The target was an HTH arsR-type domain-containing protein.

Target sequence: MLEALFGNSTIEKILFTLLVYGEGYALGIAKTFNAPVNRIQQQLRRLENGGIVASRLIGKVRIYSLNPRYPFLKELQAFLTKAYEFIPEKEKEAYYRKRTRPRRAGKPL

Starting nanobody (VHH), numbered sequentially along the chain: QVQLQESGGGLVQAGGSLRLSCAVSGISVDEATGYWYRQAPGKQRELVAIIFYDGDEIYADSAKGRFTISRDNTKNTVYLQMDNLKPEDTAVYYCNAREFIDHYWGQGTQVTVSS

The two are predicted to dock like this:
Amino acid sequence: MLEALFGNSTIEKILFTLLVYGEGYALGIAKTFNAPVNRIQQQLRRLENGGIVASRLIGKVRIYSLNPRYPFLKELQAFLTKAYEFIPEKEKEAYYRKRTRPRRAGKPL
Amino acid sequence: QVQLQESGGGLVQAGGSLRLSCAVSGISVDEATGYWYRQAPGKQRELVAIIFYDGDEIYADSAKGRFTISRDNTKNTVYLQMDNLKPEDTAVYYCNAREFIDHYWGQGTQVTVSS
């Protein structure tokens, strides 16, 4: 959906994961998308070098989130939130929602 | 309306155990990432443990091996089991849940570990 803008679909998947779940780590993201972990790590490092995500070490696991100091964080979150509305429902179910209940009416997608 | 309510804190002797509960209403705990934080007097709030929506658990070094985060989807509750407590574990413990871009906090529960 956003590959033309970001240059690859892996960045899109990472950003939606961090939007929806708040935080993530390379192996967990790789498992979600059935992707090579080193490709996820490579793109997380790219995003961190650009200041878009930040990481912290919790025990032995590096945890990533959207960077609260990113100058355009609010605009990025608003854009990603809007774009998320257009993700096909099957894709949301597979990657971004592991729920047994319907989405509540009136809540942000 | 999303609400988080902690319970289970109190006074305990060193070496003892406590189980903290975070009762959640308004969202499902299996649709959110759950967190426990703590803040000791005069210190910054620090992360203790994370339980991801898929059940994966991540622990801070200070908690690993002694604390266990868990959840019960039928009771819509997140737990922190704390074993082998030490005086340095004395703090206000907060649960936090994240659903989409929204963060929700409890009011905290005091844990005091006497030597």

All structures and binding outcomes here are computed predictions, with no experimental affinity data behind them.

Round 1 introduced R98Y in CDR3 and came out far ahead of the starting design in the prediction. Arg98 had packed only against the target's Gly22. Tyr98 lay along the target from Leu19 to Gly22, where a helix runs into a loop, and hydrogen-bonded to the Leu19 backbone. The binder's Ile101 also gained a backbone hydrogen bond to Leu19. An aromatic ring with a polar tip seemed to suit this largely nonpolar stretch better than a flexible cation. This design became the template, the best so far and the base for further mutations.

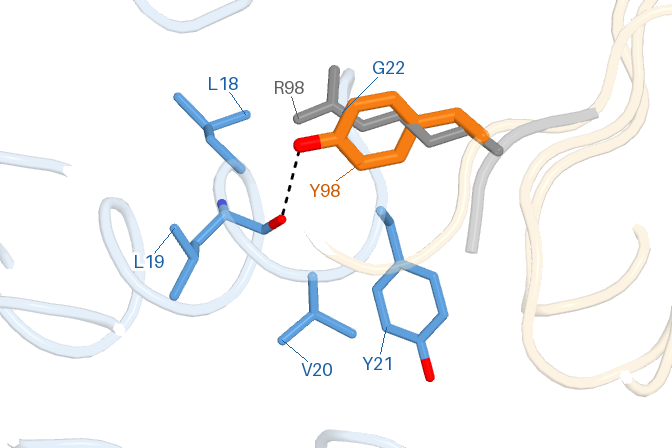
R98Y beside target residues Leu18 to Gly22, with the old side chain in gray, the new one in orange and the target's residues in blue. Dashes in these pictures mark polar contacts in a single prediction; the text counts only contacts that most of the models share.

In round 2, F100M in CDR3 left predicted binding essentially unchanged. Met100 kept the packing on the target's Leu19, Val20 and Tyr84 and the backbone hydrogen bond with Val20, giving up only Thr81. A flexible hydrophobic chain could apparently cover this helical patch about as well as a ring. The template kept Phe100.

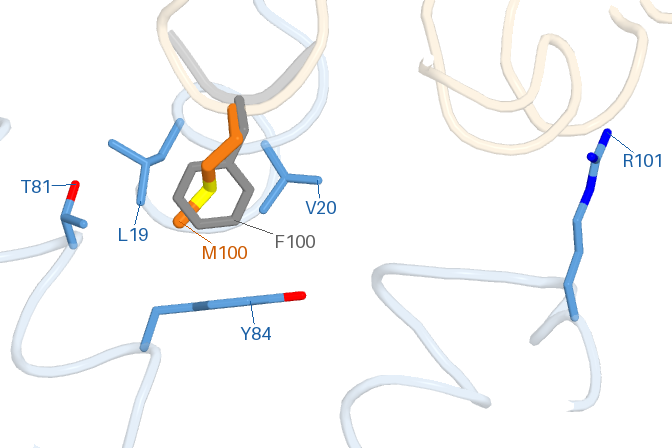
F100M with target residues Leu19, Val20, Thr81, Tyr84 and Arg101.

Round 3 tested Y59F in CDR2, which finished level with the template in the prediction. Both rings only grazed the target's Ile58 and Gly59, so the hydroxyl probably had little to contribute. New contacts elsewhere, including a salt bridge from the binder's Glu99 to the target's Arg97, brought no evident benefit. Tyr59 stayed.

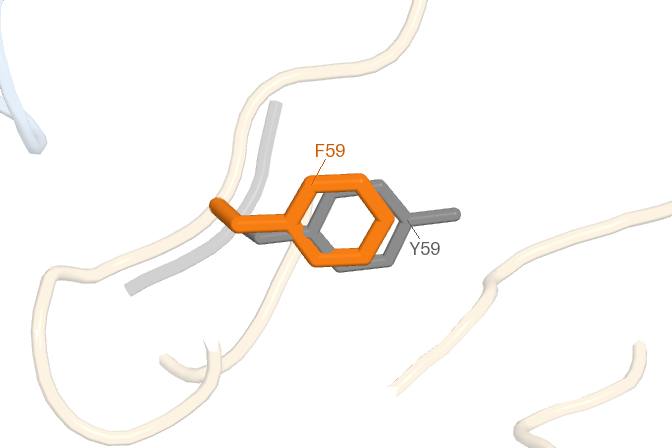
Y59F, with no target residue near enough to be drawn.

With D56F in CDR2, round 4 was predicted to strengthen binding. Asp56 had packed on and hydrogen-bonded to the target's Tyr25. Phe56 kept the packing and extended it to Val61 on a target strand. Meanwhile the binder's Asp54 took up a hydrogen bond to Tyr25, and its Ile58 packed on the target's Ile63. The design thus appeared to gain hydrophobic contact without leaving Tyr25 short of a polar partner. Phe56 entered the template.

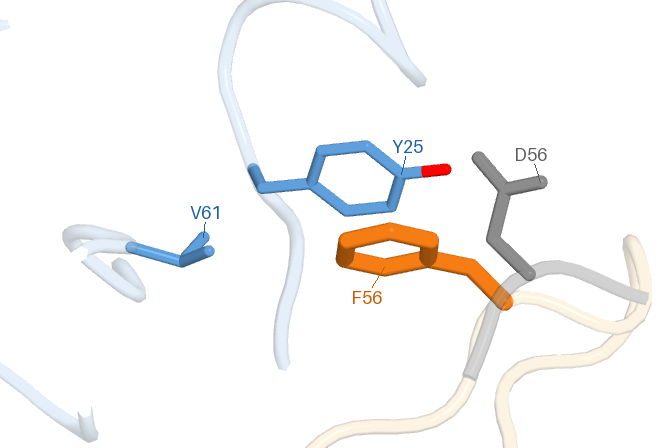
D56F next to the target's Tyr25 and Val61.

Round 5, E31D in CDR1, made no appreciable difference to the prediction. Glu31 had formed a hydrogen bond through its backbone to Lys98 in the target's basic C-terminal tail. Asp31 instead packed on Arg97 and Arg99 and bonded to the Arg99 backbone. The tail seemed to accommodate either length of acid, and the template was unchanged.

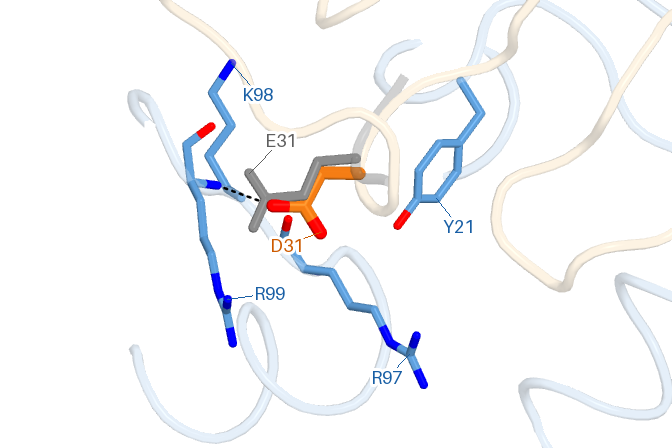
E31D among target residues Tyr21, Arg97, Lys98 and Arg99.

Round 6 combined E31Q in CDR1 with I58H in CDR2, and the modelled interface deteriorated sharply. Gln31 packed on the target's Arg97 but lacked the bond to Lys98. The binder's Ile58 had rested on the target's Ile58, Val61 and Ile63, and histidine no longer reached Ile63. A polar ring on this aliphatic strand surface was a plausible cause, although the two mutations could not be separated. Both were dropped.

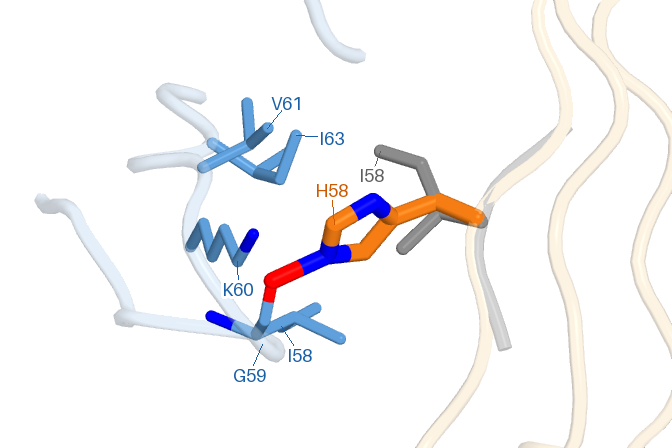
I58H against target residues Ile58 to Val61 and Ile63.

F52R in CDR2, the mutation of round 7, fell far behind in the prediction. Phe52 had packed on the target's Glu23, Tyr25 and Ile63. Arg52 formed a salt bridge with Glu23 and a hydrogen bond to its backbone, but lost Ile63. Hydrogen bonds from the binder's Tyr35, Tyr53 and Asp54, to the target's Glu23, Thr32 and Tyr25 respectively, also disappeared. The charge pair probably could not repay the lost hydrophobic fit and the disturbance around it, so Phe52 remained.

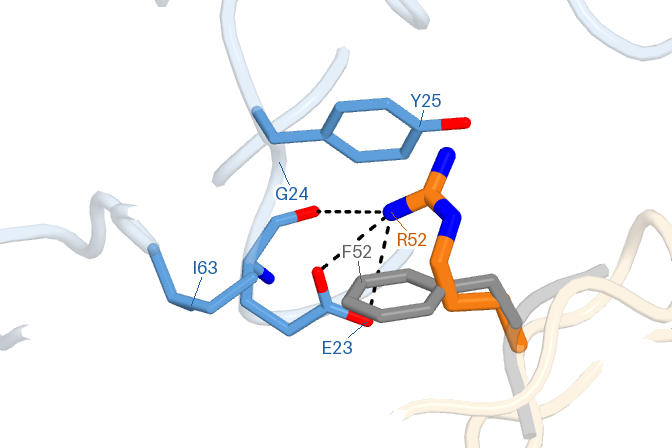
F52R with the target's Glu23, Gly24, Tyr25 and Ile63.

Round 8 paired T33R in CDR1 with D54E in CDR2 and was predicted to weaken binding greatly. Arg33 still hydrogen-bonded to the backbone of the target's Tyr21, now packing on that residue too, and Glu54 still bonded to Tyr25. The binder's Phe52 lost its packing on Glu23, while Glu31 gained a backbone bond to Arg99. Longer side chains may have crowded the site, but these contacts did not explain so large a drop or show which mutation caused it. Neither was kept.

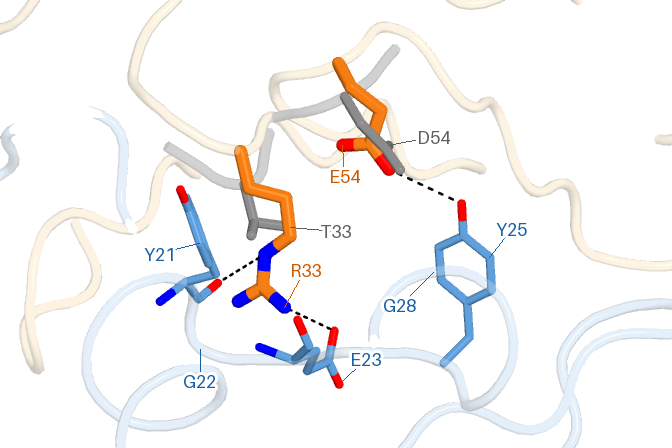
T33R and D54E near target residues Tyr21, Gly22, Glu23, Tyr25 and Gly28.

In round 9, Y35R in CDR1 came out behind the template in the prediction. Tyr35 had packed on the target's Glu23 and hydrogen-bonded to it. Arg35 kept the packing and replaced the hydrogen bond with a salt bridge. Arginine is flexible and costly to strip of water, which may be why a rigid, neutral donor did better here. The template retained Tyr35.

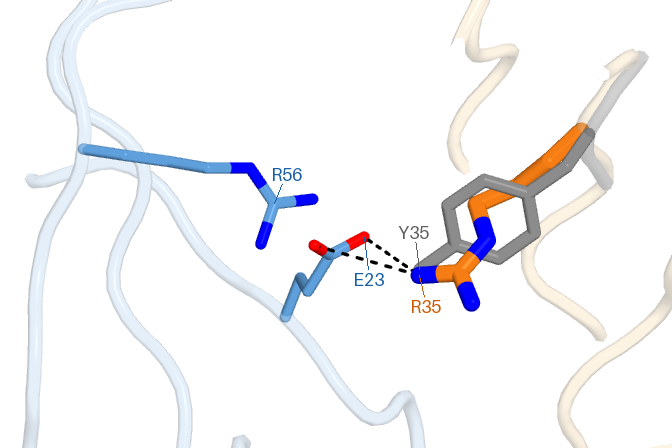
Y35R beside the target's Glu23 and Arg56.

Round 10 brought Y53H in CDR2 together with I101L in CDR3, and the modelled interface improved. His53 kept the packing on the target's Tyr21 but gave up the tyrosine's contacts with Arg97 and Thr32. Leu101 stayed on the target's Leu19 and also reached Gln77, perhaps because leucine branches farther from the backbone. At the target's tail, the binder's Asp30 and Asp102 gained salt bridges to Arg99 and Lys107 respectively, and Glu31 bonded to the Lys98 backbone. Neither mutation could be credited alone, and both joined the template.

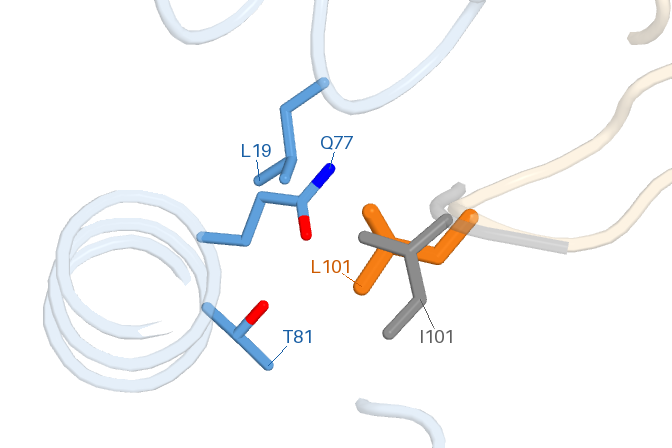
I101L with target residues Leu19, Gln77 and Thr81.

Round 11 tried D102E in CDR3, and predicted binding held steady. Asp102 had formed salt bridges with the target's Arg104 and Lys107, whereas Glu102 found no lasting partner. The bridges from the binder's Asp30 and Glu31 to Arg99 vanished as well. That these losses cost so little suggested that ion pairs with the probably mobile tail carried little weight. Asp102 stayed.

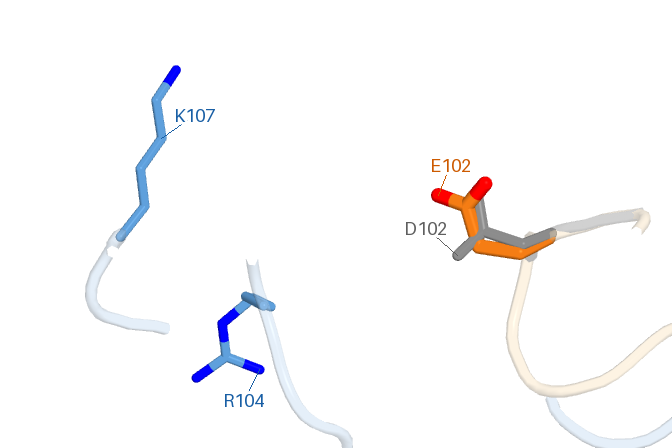
D102E near the target's Arg104 and Lys107.

L101H in CDR3, tested in round 12, was predicted to weaken binding. His101 packed on the target's Leu19 and made a backbone hydrogen bond with it, but lost the contact leucine had with Gln77. Tail contacts from the binder's Asp30 and Glu31 also lapsed. Since isoleucine had not packed on Gln77 either, the result might reflect shorter reach, a poorer match between a polar ring and Leu19, or both. The template kept Leu101.

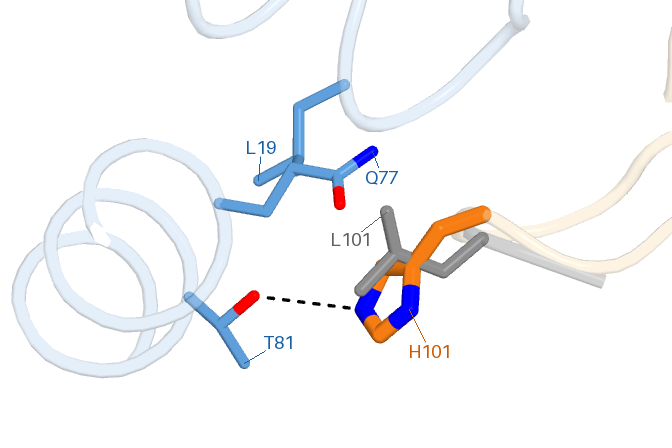
L101H against target residues Leu19, Gln77 and Thr81.

Round 13 made F52W in CDR2, and the modelled interface deteriorated severely. Trp52 still packed along the target's Glu23, Gly24 and Tyr25 but, like arginine before it, lost Ile63. The binder's Lys64 also came close to the target's like-charged Lys60, and Glu31 lost tail contacts. Aromatic character was evidently not enough, and the space between loop and strand seemed sized for phenylalanine. The mutation was discarded.

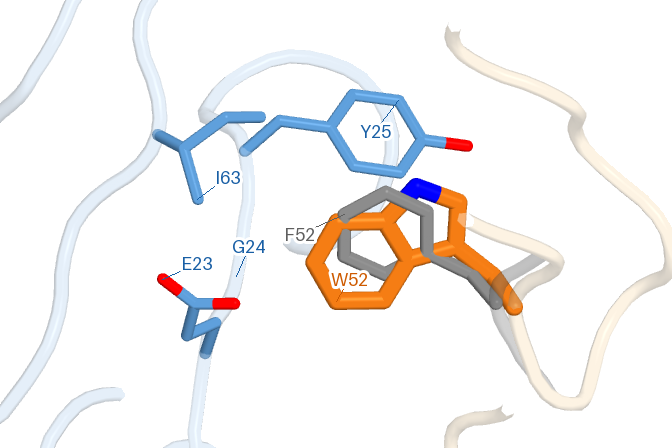
F52W with the target's Glu23, Gly24, Tyr25 and Ile63.

For round 14, D30E and E31W in CDR1 together came out even with the template in the prediction. Glu30 had no persistent contact where Asp30 had paired with the target's Arg99. Trp31 traded the glutamate's salt bridges to Arg99 and Arg101, and its hydrogen bonds to the tail backbone, for packing on Arg97 and Lys98. Such tolerance pointed, indirectly, to I58H as the likelier source of the loss in round 6. The template was left as it was.

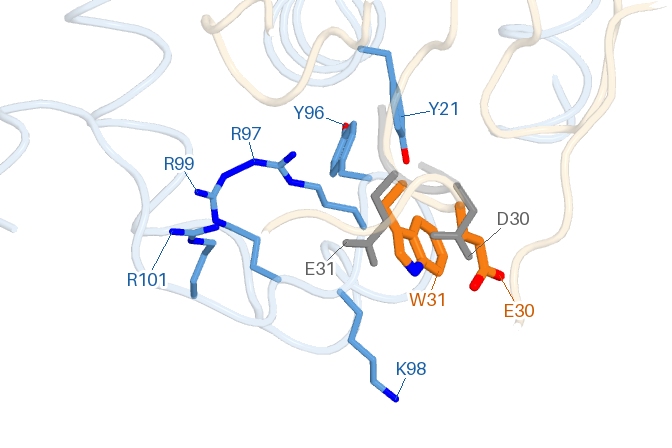
E31W and D30E beside the target's Tyr21, Tyr96 to Arg99 and Arg101.

In round 15, T33V in CDR1 came out behind in the prediction. Valine matches threonine in shape but lacks the hydroxyl, and it merely packed on the target's Tyr21, where Thr33 had hydrogen-bonded to the backbone. Salt bridges from the binder's Glu31 and Asp102 were also lost. The missing hydrogen bond was the likelier cause, though round 8 had shown that keeping it was no guarantee. Thr33 was retained.

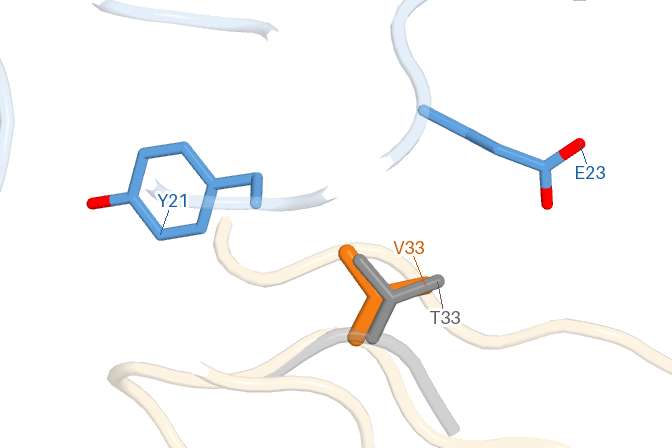
T33V next to target residues Tyr21 and Glu23.

Round 16 joined A32F in CDR1 to E99D in CDR3, with no real change in predicted binding. Phe32, like alanine, only brushed the target's Tyr21. Glu99 had formed salt bridges with the target's Arg101 and Lys107 and a backbone bond to Lys107, while Asp99 paired with Arg97 instead. The binder's Asp30 and Glu31 again lost tail contacts. Neither mutation was carried forward.

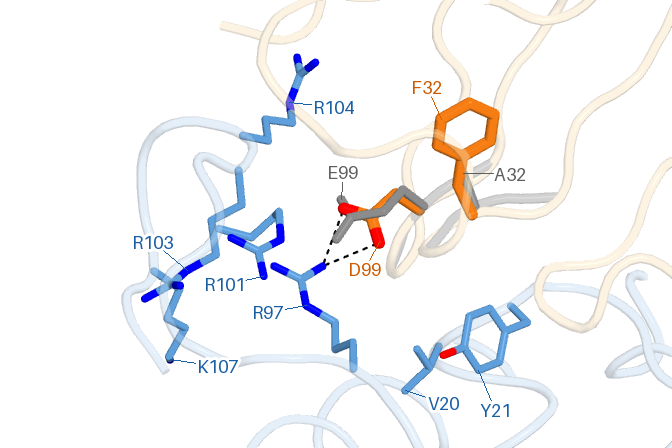
E99D and A32F with target residues including Val20, Tyr21, Arg97, Arg101 and Lys107.

Round 17 took E99D alone, which likewise neither strengthened nor weakened predicted binding. This time Asp99 paired with the target's Lys98, and the same Asp30 and Glu31 contacts lapsed. The tail seemed to offer interchangeable partners to an acid, and comparison with the previous round implied that A32F had done little. Glu99 stayed.

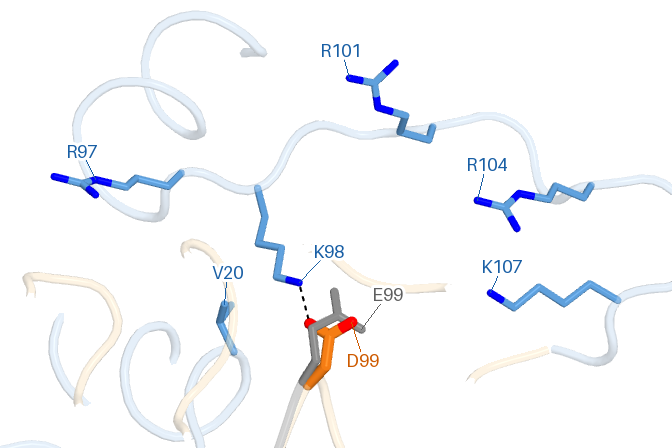
E99D among the target's Val20, Arg97, Lys98, Arg101, Arg104 and Lys107.

With D54V in CDR2, round 18 saw the modelled interface deteriorate. Asp54 had hydrogen-bonded to the target's Tyr25, whereas Val54 could not and scarcely reached it. The binder's bridges to Arg99 were lost too. Valine apparently removed a useful acceptor without adding packing in return, so the template kept Asp54.

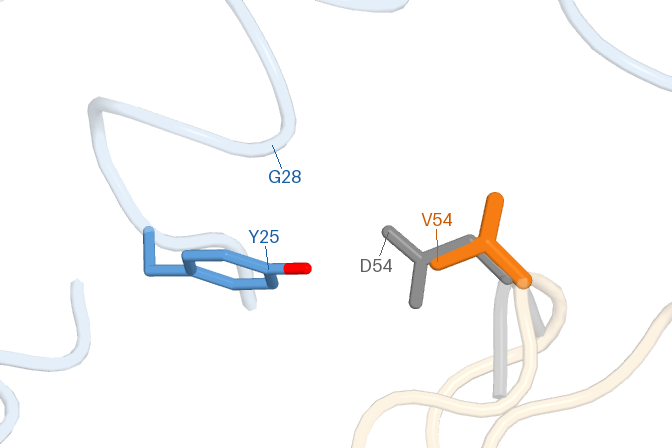
D54V near target residues Tyr25 and Gly28.

Round 19 applied Y98R in CDR3, restoring the starting residue, and was predicted to weaken binding. Arg98 packed on the target's Gly22 and bonded to its backbone, but gave up the tyrosine's packing on Val20 and Tyr21 and its bond to Leu19. The binder's Glu31 and Phe100 picked up the target's Arg97 as the bridges to Arg99 went. This agreed with round 1 on the value of tyrosine here, and the mutation was not adopted.

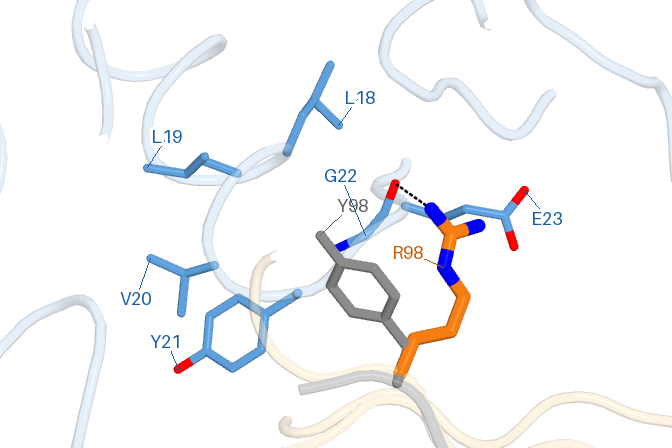
Y98R along target residues Leu18 to Glu23.

The best design overall was the round 10 template, carrying Y53H, D56F, R98Y and I101L. It came out far ahead of the starting nanobody in the prediction, and its interface was modelled with confidence.

Final sequence: QVQLQESGGGLVQAGGSLRLSCAVSGISVDEATGYWYRQAPGKQRELVAIIFHDGFEIYADSAKGRFTISRDNTKNTVYLQMDNLKPEDTAVYYCNAYEFLDHYWGQGTQVTVSS

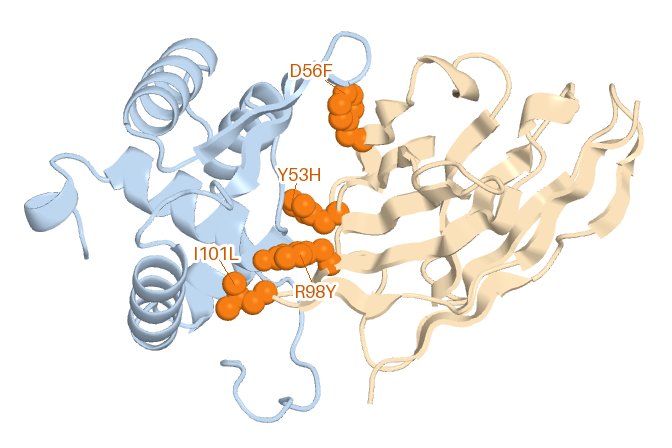
The whole final complex, with the target in pale blue, the binder in pale orange and the side chains that differ from the start as orange spheres.

For this target, the predictions favored close hydrophobic packing on two patches, supported by well-placed hydrogen bonds. On the helical patch around the target's Leu19 to Tyr21, the binder did best with tyrosine at 98 to cover the surface and bond to its backbone, phenylalanine or methionine at 100, and leucine rather than histidine at 101. On the patch formed by the target's Tyr25, Ile58, Val61 and Ile63, the favored binder residues were Phe52, Phe56 and probably an aliphatic side chain at 58. The preferred polar partners were the binder's Thr33 for the Tyr21 backbone, Tyr35 for Glu23 and Asp54 for Tyr25.

The predictions argued against arginine in place of the aromatics at binder positions 35, 52 and 98, even where it gained a salt bridge. They also disfavored tryptophan at 52, valine at 33 or 54, and lengthening 33 and 54 together. Binder positions 32 and 59 tolerated the changes tried. Positions 30, 31, 99 and 102 faced the target's basic tail, where salt bridges came and went with little predicted effect and offered a weak basis for design.